Shaping a minibinder against the BIG2 domain of YjdB

The target is the BIG2 domain of YjdB, an uncharacterized protein from Bacillus subtilis. Its sequence is: VKNISISPTHVIKIQDYNLPLKVGETYSVKNNSATRYWTDNQKVAEVDQNGLVTAKSKGKATITLFKGTAVFGKVYVTV

The site spans several strands and their adjoining loops. The starting design is an 80-residue helical minibinder: SSSFEVSPEMARMIRRKARRMAKKVGVSKELQNMFGAVALSQVKDHGSLDILKKENLRKLLKNFLEQKAGEYAAKVDLLF

Binder helices 2 and 3 lie against target W38 and F66, while acidic binder residues pair with target R36 and K74. All structures here, and all verdicts on binding, are computed rather than measured. Each mutant is built on and compared with the best design so far, the incumbent.

Gain, loss or no change from V38W/S41M/E71W? A predicted loss, so the starting design stays. Originally, binder V38 rests on target W38 and F66, binder S41 hydrogen-bonds to target K74, and binder E71 forms a salt bridge with target R36. The mutant cannot be placed reliably. Crowding and lost polar contacts are plausible causes, but no single substitution can be blamed.

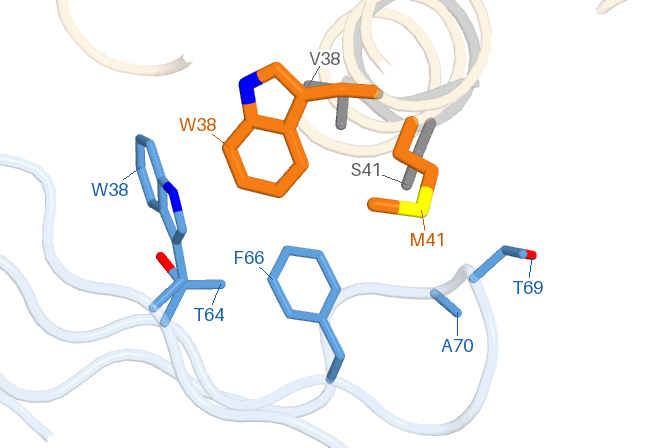
V38W and S41M near target W38, F66 and T69, with the old binder overlaid on the new pose, old side chains gray, new ones orange and target residues blue. Here and below, any dashes link polar atoms that lie close in one sampled model; the text follows the consensus of the predictions, so the two can differ.

Any binding benefit from F64M? No predicted benefit or harm, and it is not kept. Binder F64 lies against target W38, which methionine only grazes. Binder Q42 gains contact with that ring, perhaps compensating.

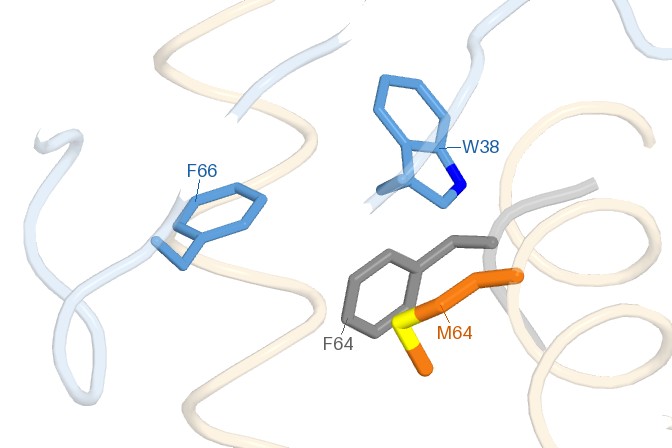
F64M beside target W38 and F66.

Does N63M/E66T/Q67Y damage the interface or spare it? Binding is predicted to suffer, and the incumbent stands. Binder N63 and Q67 normally hydrogen-bond to the backbone of target T39, while binder E66 only brushes target Q42. Methionine cannot replace the amide's bond and tyrosine may fit poorly, but the mutant has no trustworthy pose to check this against.

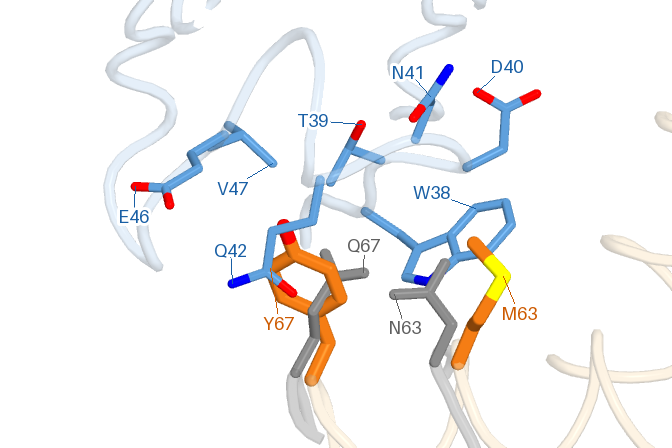
Q67Y and N63M near target W38, T39 and Q42.

Any binding penalty, or bonus, from Q42R/F64V/E71D? A predicted penalty, so these are dropped. In the incumbent, binder Q42 skims target W38 and D40, binder F64 touches target W38, and binder E71 pairs with target R36. The shorter side chains at 64 and 71 might lose their reach, though the mutant's uncertain placement leaves the cause open.

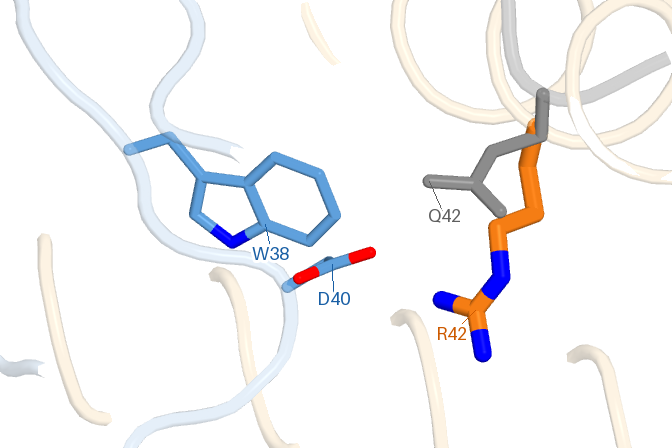
Q42R beside target W38 and D40.

Is the effect of E5P/D45E/K68F on affinity positive, negative or null? Strongly positive in the prediction, and all three carry forward. Binder K68 offers a hydrogen bond to the backbone of target Y37, whereas F68 spreads across target R36, Y37 and W38. Binder E45 preserves the salt bridge to target K74, and binder loop position 5 has no lasting contact either way. Binder Q42 also replaces F64 against target W38. The new aromatic packing is the likeliest explanation, although this mutant does not isolate it.

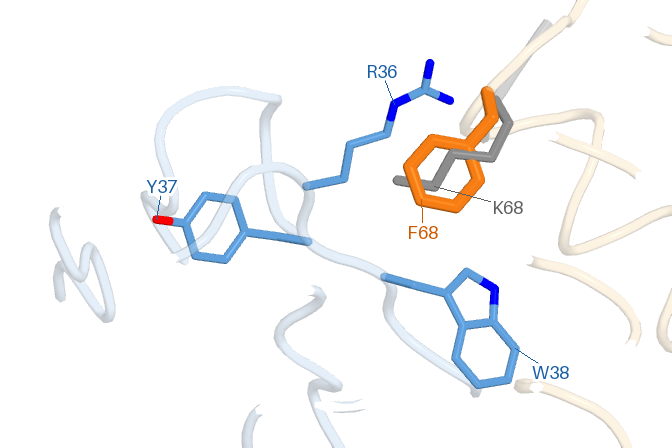
K68F beside target R36, Y37 and W38.

Gain, loss or no change from V38L? A slight predicted gain, and it joins the incumbent. Both side chains reach from helix 2 to target W38 and F66, and the larger leucine may fill this hydrophobic patch better. Binder N63 also gains contact with target W38 and a hydrogen bond to the backbone of target D40.

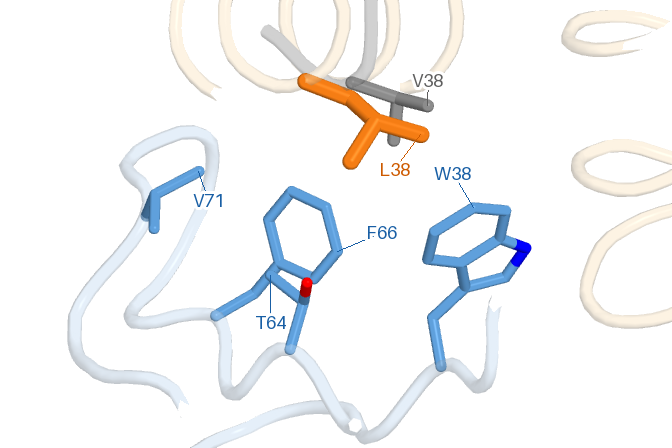
V38L among target W38, T64, F66 and V71.

Any binding benefit from S41D? Yes, a slight predicted benefit, and it is kept. On helix 2, serine's hydrogen bonds to target K74 give way to a salt bridge, plus packing against target V71 and K74. A negative charge probably suits the lysine better than a neutral hydroxyl does, although binder N63 loses its bond to target D40.

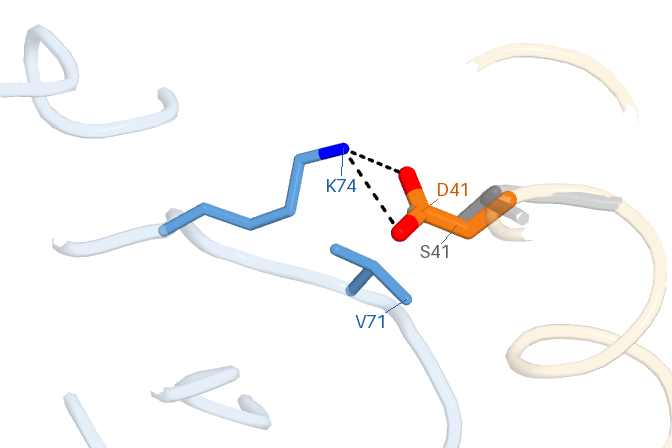
S41D beside target V71 and K74.

Does E45D damage the interface or spare it? Binding is expected to hold without improving, so binder E45 stays. Either acid forms a salt bridge with target K74 and both touches and hydrogen-bonds to target Y76. Their difference in length seems to matter little.

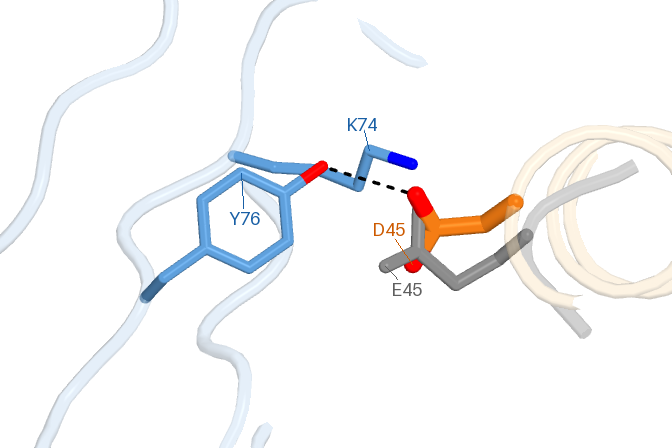
E45D beside target K74 and Y76.

Any binding penalty, or bonus, from S3N/E45D/R58K? Neither is predicted, and the incumbent remains. Binder positions 3, in a loop, and 58, in helix 3, make no persistent target contact before or after. Binder D45 loses packing against target Y76 but retains the hydrogen bond and salt bridge.

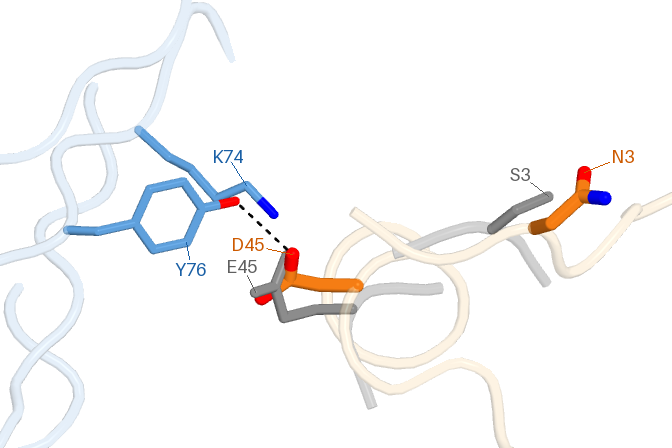
E45D and S3N, shown with target K74 and Y76.

Is the effect of L31D/N33D/D41S on affinity positive, negative or null? Strongly negative as modelled, so this helix 2 set is discarded. Binder S41 gives up the salt bridge to target K74, while binder D33 still touches target T69. Binder D31 gains a bridge to target R36, but binder E30 loses its own. Binder E45 also leaves target Y76 and approaches the like-charged target D40. Since serine versus aspartate at 41 alone makes only a slight difference, the added acids probably contribute.

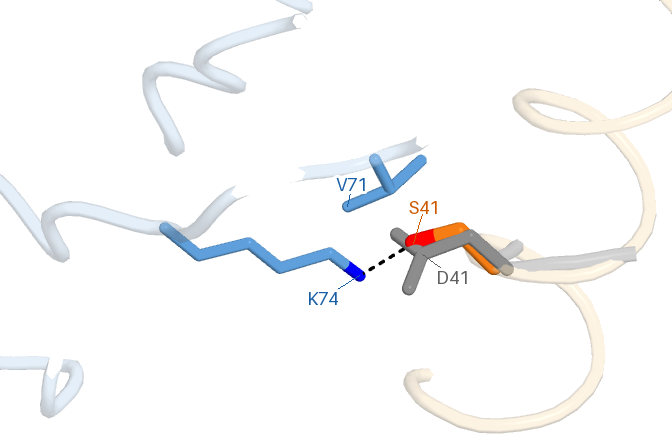
D41S beside target V71 and K74.

Gain, loss or no change from Q67N? A large predicted loss, so glutamine stays. The shorter amide on helix 3 still touches target W38 and bonds to the backbone of target T39, but no longer reaches target Q42. Binder N63 switches its backbone partner from target T39 to D40, and binder L38 and E45 lose packing on target F66 and Y76, respectively. Glutamine's extra methylene may let both helices seat properly.

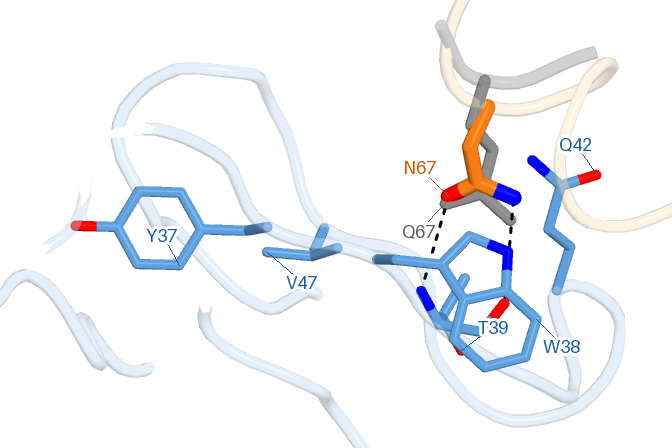
Q67N near target W38, T39 and Q42.

Any binding benefit from N33Q/Q42Y/N63K? No benefit and no harm are predicted, and none is adopted. Binder Q33 still meets target T69, and binder Y42 has no stable partner. Binder K63 trades asparagine's contacts for a backbone hydrogen bond with target W38. Binder F64 settles onto target W38 and F66, possibly offsetting packing lost by binder L38 and L60.

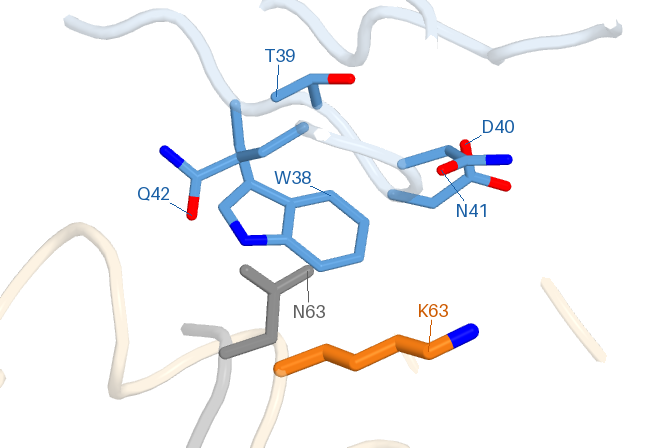
N63K near target W38, T39, D40 and Q42.

Does E45Y damage the interface or spare it? Predicted binding holds about level, and the incumbent is unchanged. Tyrosine gives up the salt bridge to target K74, still lies against target Y76 and moves its hydrogen bond to target T62. Charge here appears dispensable, perhaps because binder D41 already pairs with that lysine.

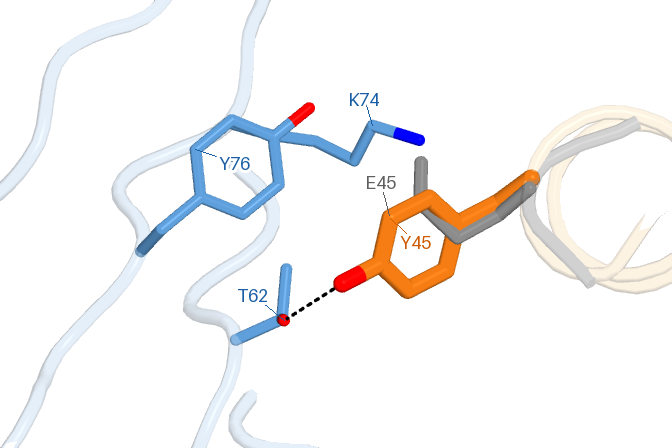
E45Y among target T62, K74 and Y76.

Any binding penalty, or bonus, from M34V/D41Y/Q67H? A large predicted penalty, and the set is dropped. It replaces binder M34, which spans target R36, F66 and T69, along with the acid at 41 and the length-sensitive amide at 67. No dependable pose emerges, so each substitution's share is unknown.

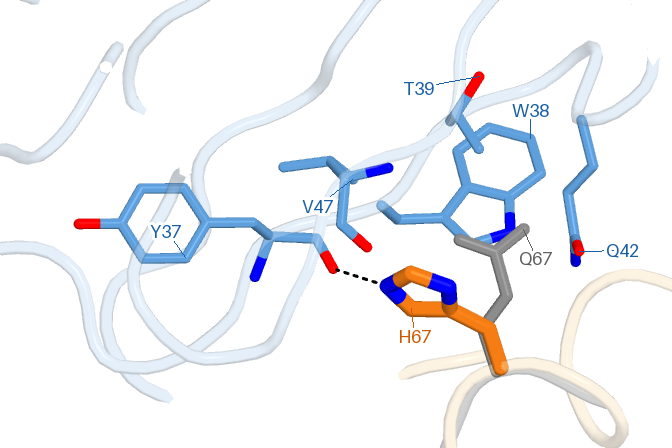
Q67H near target W38, T39 and Q42.

The best design carries E5P/V38L/S41D/D45E/K68F. Its interface is confidently modelled, and it is predicted to bind far better than the start. Its sequence is: SSSFPVSPEMARMIRRKARRMAKKVGVSKELQNMFGALALDQVKEHGSLDILKKENLRKLLKNFLEQFAGEYAAKVDLLF

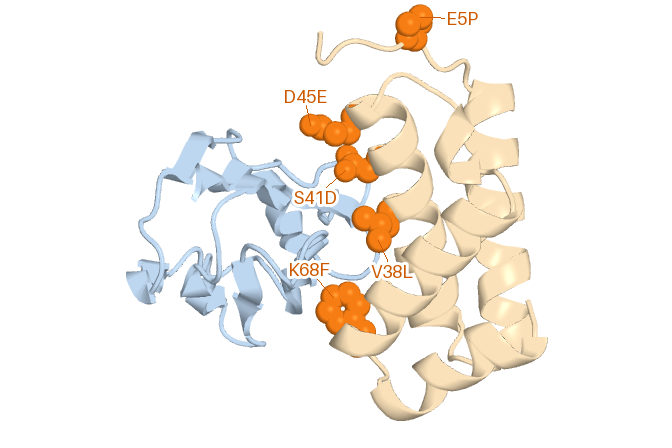
The final complex, with the target pale blue, the binder pale orange and side chains that differ from the start as orange spheres.

The predictions favor hydrophobic cover over target W38 and F66, supplied by binder M34, L38, L60 and an aromatic F68. They favor an acid at binder position 41 facing target K74, and glutamine at binder position 67, reaching both the target T39 backbone and target Q42. Binder E30 pairs with target R36, while binder position 45 accepts either acid or tyrosine. The clearest thing to avoid is shortening binder Q67. On the weaker evidence of combined substitutions, the predictions also disfavor very bulky residues at binder positions 38 and 41, and extra acids at 31 and 33.